A binder for this site on the vertebrate SHC-transforming protein 1-like has to meet two different chemical demands. Several arginines and a lysine present positive charge, which is costly to shield from water without a partner, while nearby leucine, valine and proline side chains offer nonpolar surface. All structures and binding outcomes described here are computed predictions, and none has been measured in an experiment.

Target sequence: MRPFEDALKQQGVSPPLPDRGGGSPTPPGSSSPPPPPATASSSMEEALRRERWYHGKMSRHDAEQLLQEDGDFLVRESMTSRGQYVLTGLQQQHGKHLLLVDPHGVVRTKDRRFDSVSHLIGYHRDNQLPIISAGSELSLKQPVERQT

Starting binder, 78 residues: MKKLEREVEEFMDLMIKQLLIFLEEQGNFTFEDAWNYFLFFLEEFAEEKGISERYERRVKRIFRKRMKIEYNEWKKRQ

Modelled complex:
Amino acid sequence: MRPFEDALKQQGVSPPLPDRGGGSPTPPGSSSPPPPPATASSSMEEALRRERWYHGKMSRHDAEQLLQEDGDFLVRESMTSRGQYVLTGLQQQHGKHLLLVDPHGVVRTKDRRFDSVSHLIGYHRDNQLPIISAGSELSLKQPVERQT
Amino acid sequence: MKKLEREVEEFMDLMIKQLLIFLEEQGNFTFEDAWNYFLFFLEEFAEEKGISERYERRVKRIFRKRMKIEYNEWKKRQ
Repeated sequence: MRPFEDALKQQGVSPPLPDRGGGSPTPPGSSSPPPPPATASSSMEEALRRERWYHGKMSRHDAEQLLQEDGDFLVRESMTSRGQYVLTGLQQQHGKHLLLVDPHGVVRTKDRRFDSVSHLIGYHRDNQLPIISAGSELSLKQPVERQT
Repeated sequence: MKKLEREVEEFMDLMIKQLLIFLEEQGNFTFEDAWNYFLFFLEEFAEEKGISERYERRVKRIFRKRMKIEYNEWKKRQ
């Protein structure tokens, strides 16, 4: 049993996030492609809508009602704060809600920065890492899928 | 010096705005839970700006007082 070593391996030594989620400026110094408008927020929202675990704007209370067993999770946008994405999950039979966007608008955990919410969620699922914030820990075991 | 002080004030303002979102979206947290969450970002900012330990301690005291005011005002509205 080496939980400390596993945590460091999964959190501290992972390769840096790829930057392919953002716009791709041309490498030459004289680039004049039209800048993508609101690329970070609108492009992230478009990518999120393709994720089955993203529920769009949803209240904290409504999100909690969708959780049935520990490890259930979803992502929602705050009803009151545009561009604020909240991870909502069930842990130890309690609904937990974690902000995924920091004060500077960067998608991140304490340990690393991510290009998008999709990358953050995928990274933690692929590496079987919980997300830890503000004394809470969430395992991302079962995505609660949006009803179509 | 004026630039650094302005940057510090602007960052504290950003964190207070984020605190209001934190309180709305996360629910049942103690003040200490919120403090530890934002202390992380404050310490990261201080390291990035090369703020002296003496100045950082003062900023922490000021920020904690501002957080307590906002937390107490939010708690009254609950």

In the starting model, binder helix 1 runs from the target loop bearing P103 and H104, across L99 on a target strand, to target R76 and S78. Binder helix 2 faces target R108, K110 and R113. Each trial is compared with the parent sequence, meaning the best design up to that point, and every replacement is in the binder.

## Trial 1: F11W + E24R + F40Y

With F11W + E24R + F40Y, predicted affinity falls sharply. In the parent sequence, F11 rests against target H104, F40 lies on target K110, and E24 grazes target R60 and T80. The variant cannot be placed reliably. An arginine near target R60 may be repelled, or the larger rings may fit poorly, but these effects cannot be separated.

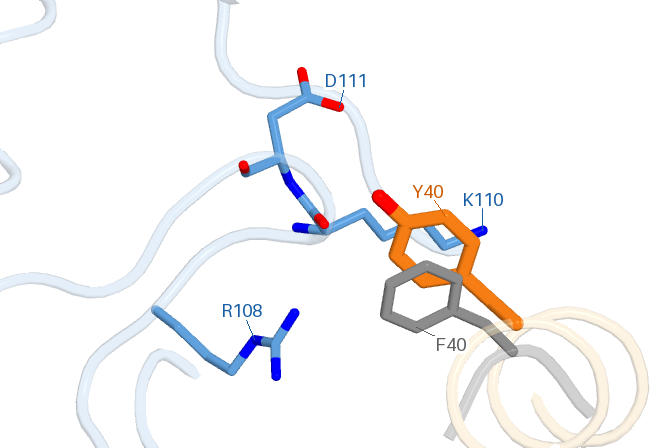
F40Y overlaid on the parent pose, with the old side chain gray, the new one orange, and target R108, K110 and D111 blue. These views use one predicted model apiece and draw its polar contacts as dashes; the text counts only contacts that most of the models share.

## Trial 2: I21Y + Y37L + E44L

Computed binding goes down steeply with I21Y + Y37L + E44L. Beforehand, I21 nestles among target S81, Q84 and L99, Y37 touches target A134, and E44 forms a salt bridge with target R108. No dependable arrangement emerges afterwards. Crowding at position 21 and the missing charge at 44 are both plausible causes.

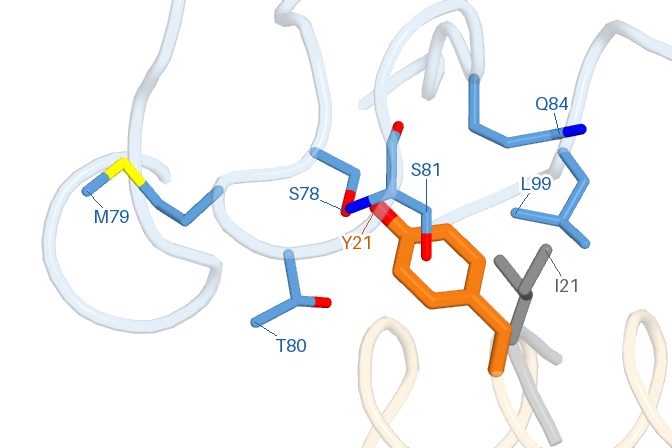
I21Y overlaid on the parent pose, near target S81, Q84 and L99.

## Trial 3: Q18R + E25S + F29I

The combination Q18R + E25S + F29I is far inferior by the score. On helix 1, Q18 originally hydrogen-bonds to the backbone of target V101, while E25 pairs with target R76 and hydrogen-bonds to target S78. Loop residue F29 has no lasting contact. Serine lacks the reach and charge of glutamate, which may help explain why the variant finds no clear placement, although the other replacements could also contribute.

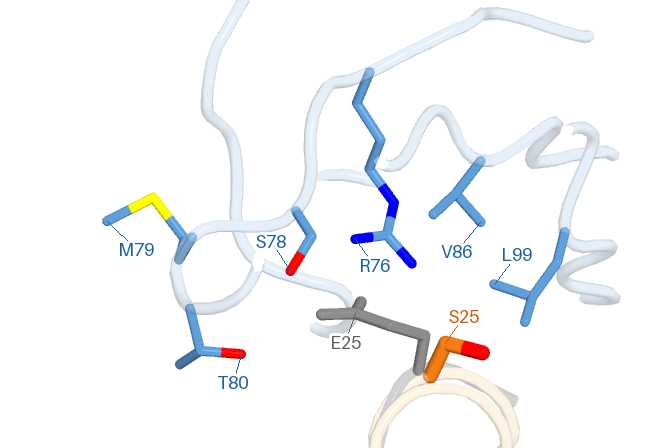
E25S overlaid on the parent pose, near target R76, S78, V86 and L99.

## Trial 4: M15R

M15R alone makes predicted affinity much lower. The helix 1 methionine lies against the nonpolar ring of target P103, and with arginine the binding mode becomes uncertain. Proline offers nothing to compensate a charged group drawn out of water, a likely source of the penalty.

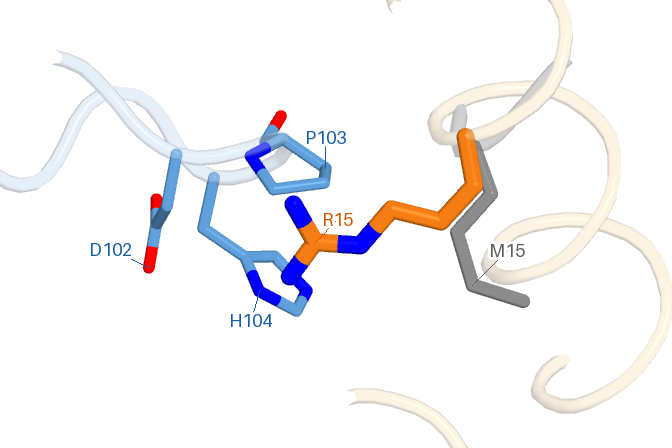
M15R overlaid on the parent pose, beside target D102, P103 and H104.

## Trial 5: E44V

The modelled interface deteriorates with E44V. The salt bridge from helix 2 to target R108 disappears, valine finds no consistent partner, and the binder shifts. A short hydrocarbon presumably cannot stand in for a carboxylate facing this basic loop.

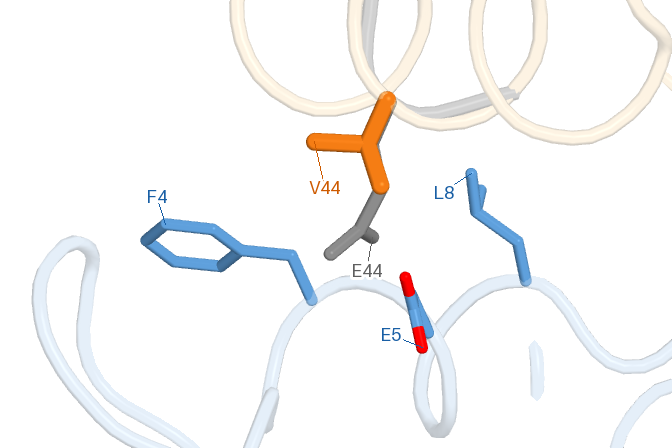
E44V with the old binder overlaid on the new pose, showing target F4, E5 and L8.

## Trial 6: E44Q

After E44Q, computed binding goes down by a large margin. Glutamine keeps roughly the shape of glutamate but cannot form the salt bridge with target R108, and the complex is no longer well defined. This suggests that the charge itself matters. The contacts do not explain why glutamine fares worse than valine.

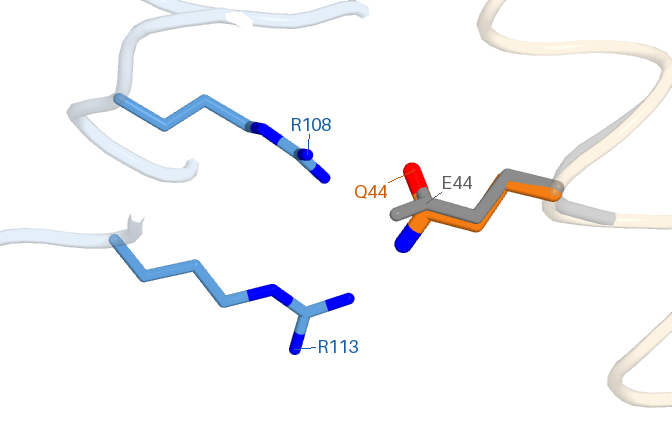
E44Q overlaid on the parent pose, near target R108 and R113.

## Trial 7: Q18H

Predicted affinity rises with Q18H, which is carried forward. Histidine retains the contacts of glutamine with target L99 and P103 and its hydrogen bond to the target V101 backbone, and adds contact with target D102. A flat ring that can also hydrogen-bond seems well suited to this stretch of exposed backbone and nonpolar side chains. As the binder resettles, its L14 reaches target P103, while F11 leaves target H104 and F41 leaves target R108.

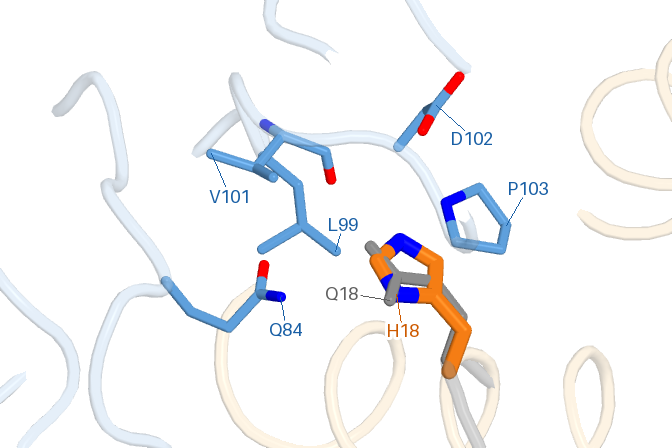
Q18H among target L99, V101, D102 and P103.

## Trial 8: E24L + Q26F + Y37F

For E24L + Q26F + Y37F, predicted affinity is far lower. In the new parent sequence, E24 hydrogen-bonds to target T80, Q26 hydrogen-bonds to the strand backbone at target H97 and L99, and Y37 brushes target S133. All three replacements remove polar groups, and the variant has no trustworthy placement. Lost hydrogen bonds are a reasonable explanation, though no single replacement can be blamed.

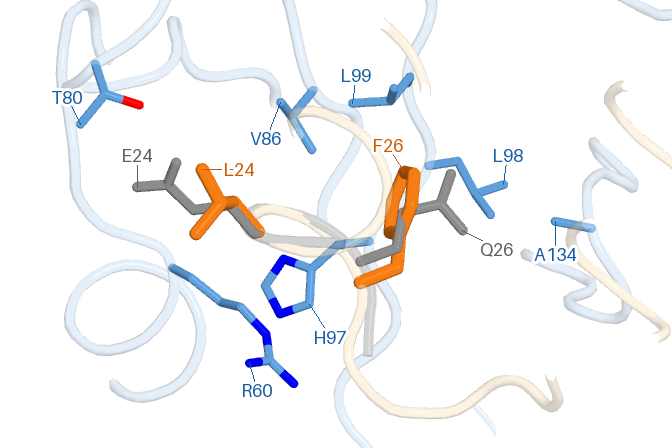
Q26F and E24L overlaid on the parent pose, near target R60, T80, H97 and L99.

## Trial 9: E25L

E25L causes the modelled interface to deteriorate severely. In a shifted pose, leucine still touches target S78, V86 and L99, but the salt bridge to target R76 and the hydrogen bond to target S78 are gone. Since the packing partners remain, the value of E25 appears to lie in its carboxylate.

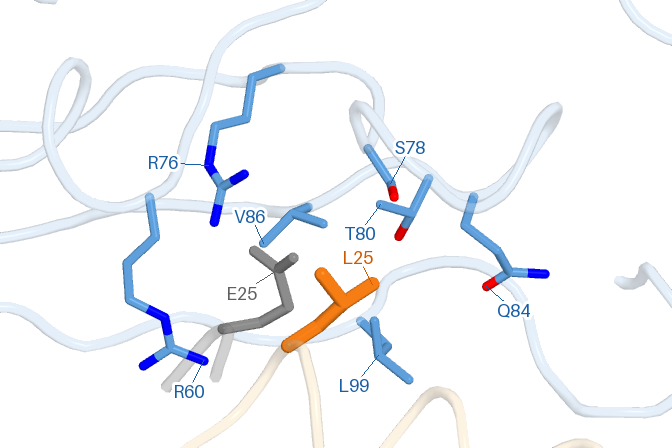
E25L among target R76, S78, V86 and L99.

## Trial 10: E25D + Q26R + D33G

Predicted affinity falls a long way with E25D + Q26R + D33G, and no reliable complex is modelled. Aspartate keeps the charge of E25 but may be too short to engage target R76 and S78. Arginine may not reproduce the backbone hydrogen bonds of Q26. Glycine removes a side chain that touches target A134 and could loosen helix 2. Their individual shares are unknown.

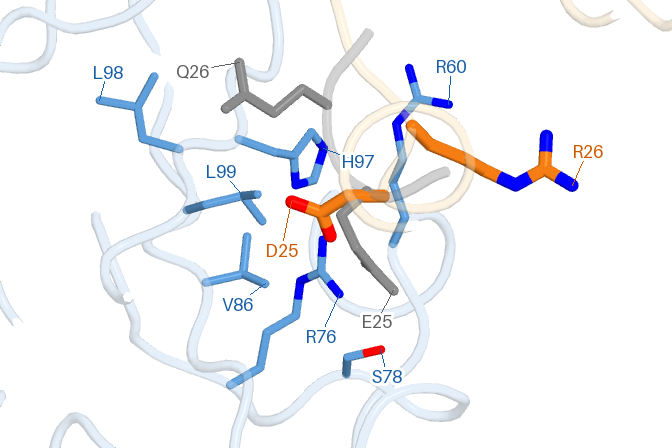
E25D and Q26R overlaid on the parent pose, near target R76, S78, H97 and L99.

## Trial 11: M15F

M15F is markedly inferior by the score. Phenylalanine still meets target P103, but the binder moves: F11 regains target H104, while L14 loses target P103 and F22 loses target A134. Taken with M15R, this suggests that the position needs a side chain that is flexible as well as nonpolar.

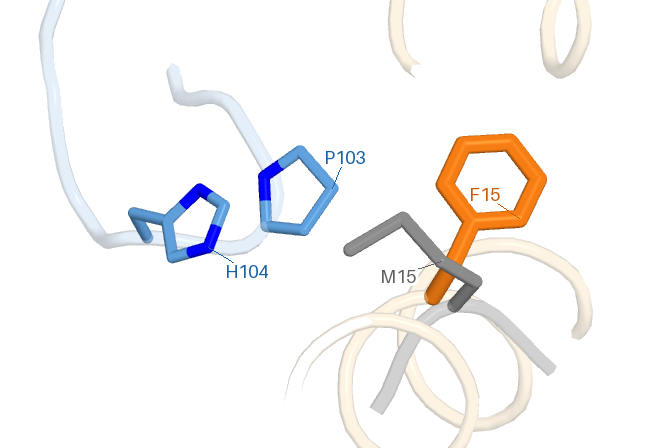
M15F beside target P103 and H104.

## Trial 12: E44P

With E44P, computed binding goes down. The binder shifts, and proline makes no persistent contact in place of the salt bridge to target R108. Proline can distort a helix, but loss of negative charge is the feature it shares with valine and glutamine here.

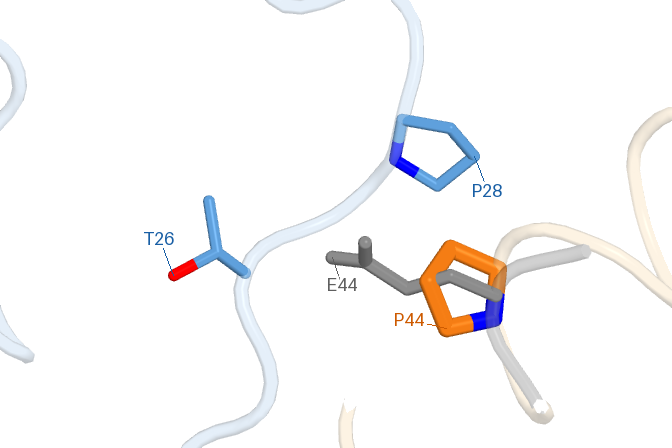
E44P with the old binder overlaid on the new pose, showing target T26 and P28.

## Trial 13: F38L

The modelled interface improves with F38L, which joins Q18H in the parent sequence. On helix 2, F38 only skims target P103, and leucine has no regular target contact, so the benefit is probably indirect. The smaller side chain may let the helices settle differently. In the adjusted pose, F11 meets target H104, Y37 meets target L99 and F41 meets target R108, while L14 releases target P103.

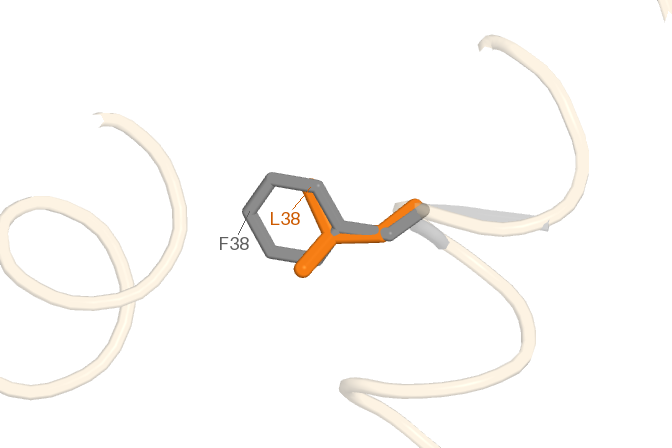
F38L with the old binder overlaid on the new pose, with no target residue near enough to draw.

## Trial 14: E24F + F40T + E48D

Predicted affinity is much lower for E24F + F40T + E48D. F24 lies against target T80, which glutamate only grazes, but threonine gives up the contacts of F40 with target R108 and K110. Position 48 has no stable contact in either model. The binder also moves, costing H18 its hydrogen bond to target V101, I21 its contact with target Q84, and E25 its packing against target S78. The damage thus appears spread over both helices and cannot be assigned to one replacement.

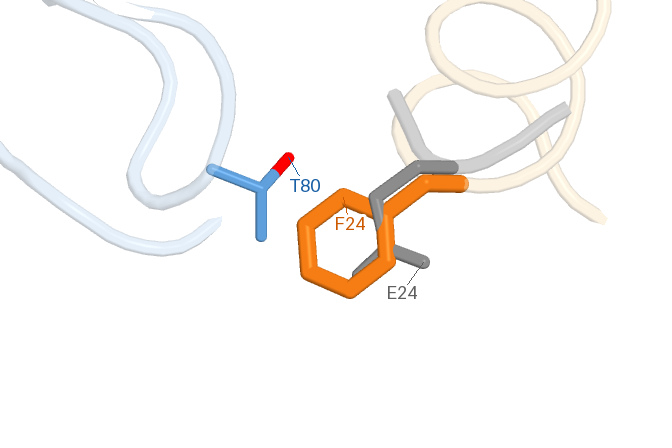
E24F beside target T80.

## Trial 15: F11Y

F11Y makes predicted affinity fall. Tyrosine keeps the contact with target H104 and adds target P103, and binder F29 reaches target A134. However, the altered pose breaks the hydrogen bond from H18 to target V101 and separates Y37 from target L99. Accommodating the hydroxyl may cost more elsewhere than it gains locally.

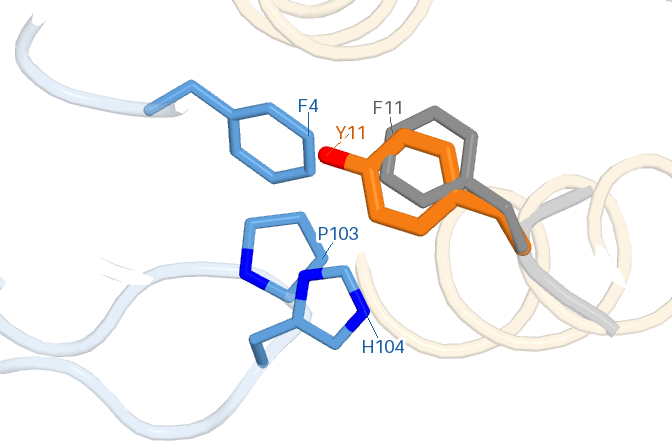
F11Y with the old binder overlaid on the new pose, showing target F4, P103 and H104.

## Trial 16: M12L + F22Y + I62T

Computed binding goes up with M12L + F22Y + I62T, and all three are kept. Positions 12 on helix 1 and 62 on helix 3 have no sustained target contact before or after. F22 rests on target L99 and A134, whereas Y22 only brushes that leucine, and the shifted binder loses the hydrogen bond from H18 to target V101. These contacts do not account for the gain, and no replacement can be credited alone.

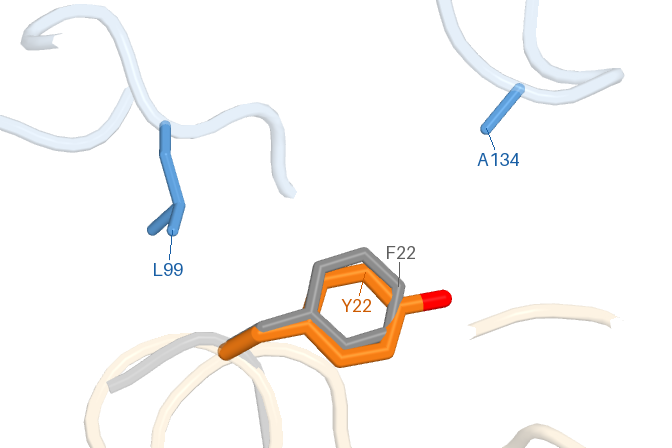
F22Y near target L99 and A134.

## What the target asks of a binder

The best design overall carries M12L + Q18H + F22Y + F38L + I62T. Its predicted affinity is far higher than that of the starting binder, and its interface is modelled with confidence.

Final sequence: MKKLEREVEEFLDLMIKHLLIYLEEQGNFTFEDAWNYLLFFLEEFAEEKGISERYERRVKRTFRKRMKIEYNEWKKRQ

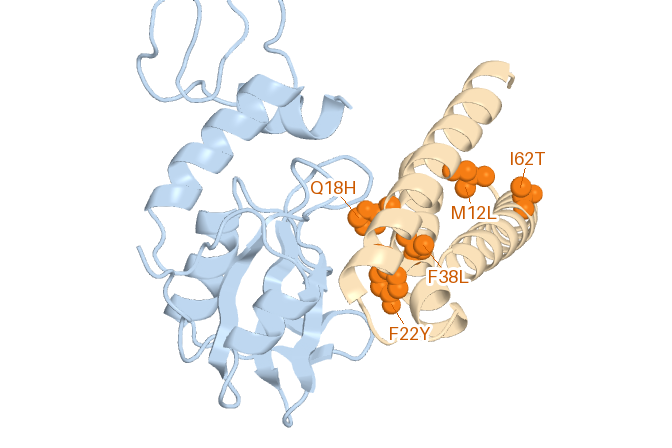
The final complex, with the target pale blue, the binder pale orange, and side chains that differ from the start as orange spheres.

The predictions favor glutamates opposite the target's arginines. Binder E25 engages target R76 and S78, and E44 pairs with target R108 and, in the final model, R113. Binder E48 also reaches target R113, although that contact is less consistent.

Around target L99 and P103, they favor a flexible nonpolar methionine at binder position 15 and histidine at 18, with phenylalanine over tyrosine at 11 against target H104. Binder I21 and Y37 cover target L99, Q26 hydrogen-bonds to the target H97 backbone, E24 makes a backbone hydrogen bond with target R60, and F40 and F41 lie along the target loop residues from D102 to K110, though none of these is tested alone. Just off the interface, leucine is preferred to phenylalanine at 38.

The changes to avoid, by these predictions, are removing the negative charge at 25 or 44 and placing a positive charge or a rigid aromatic ring at 15.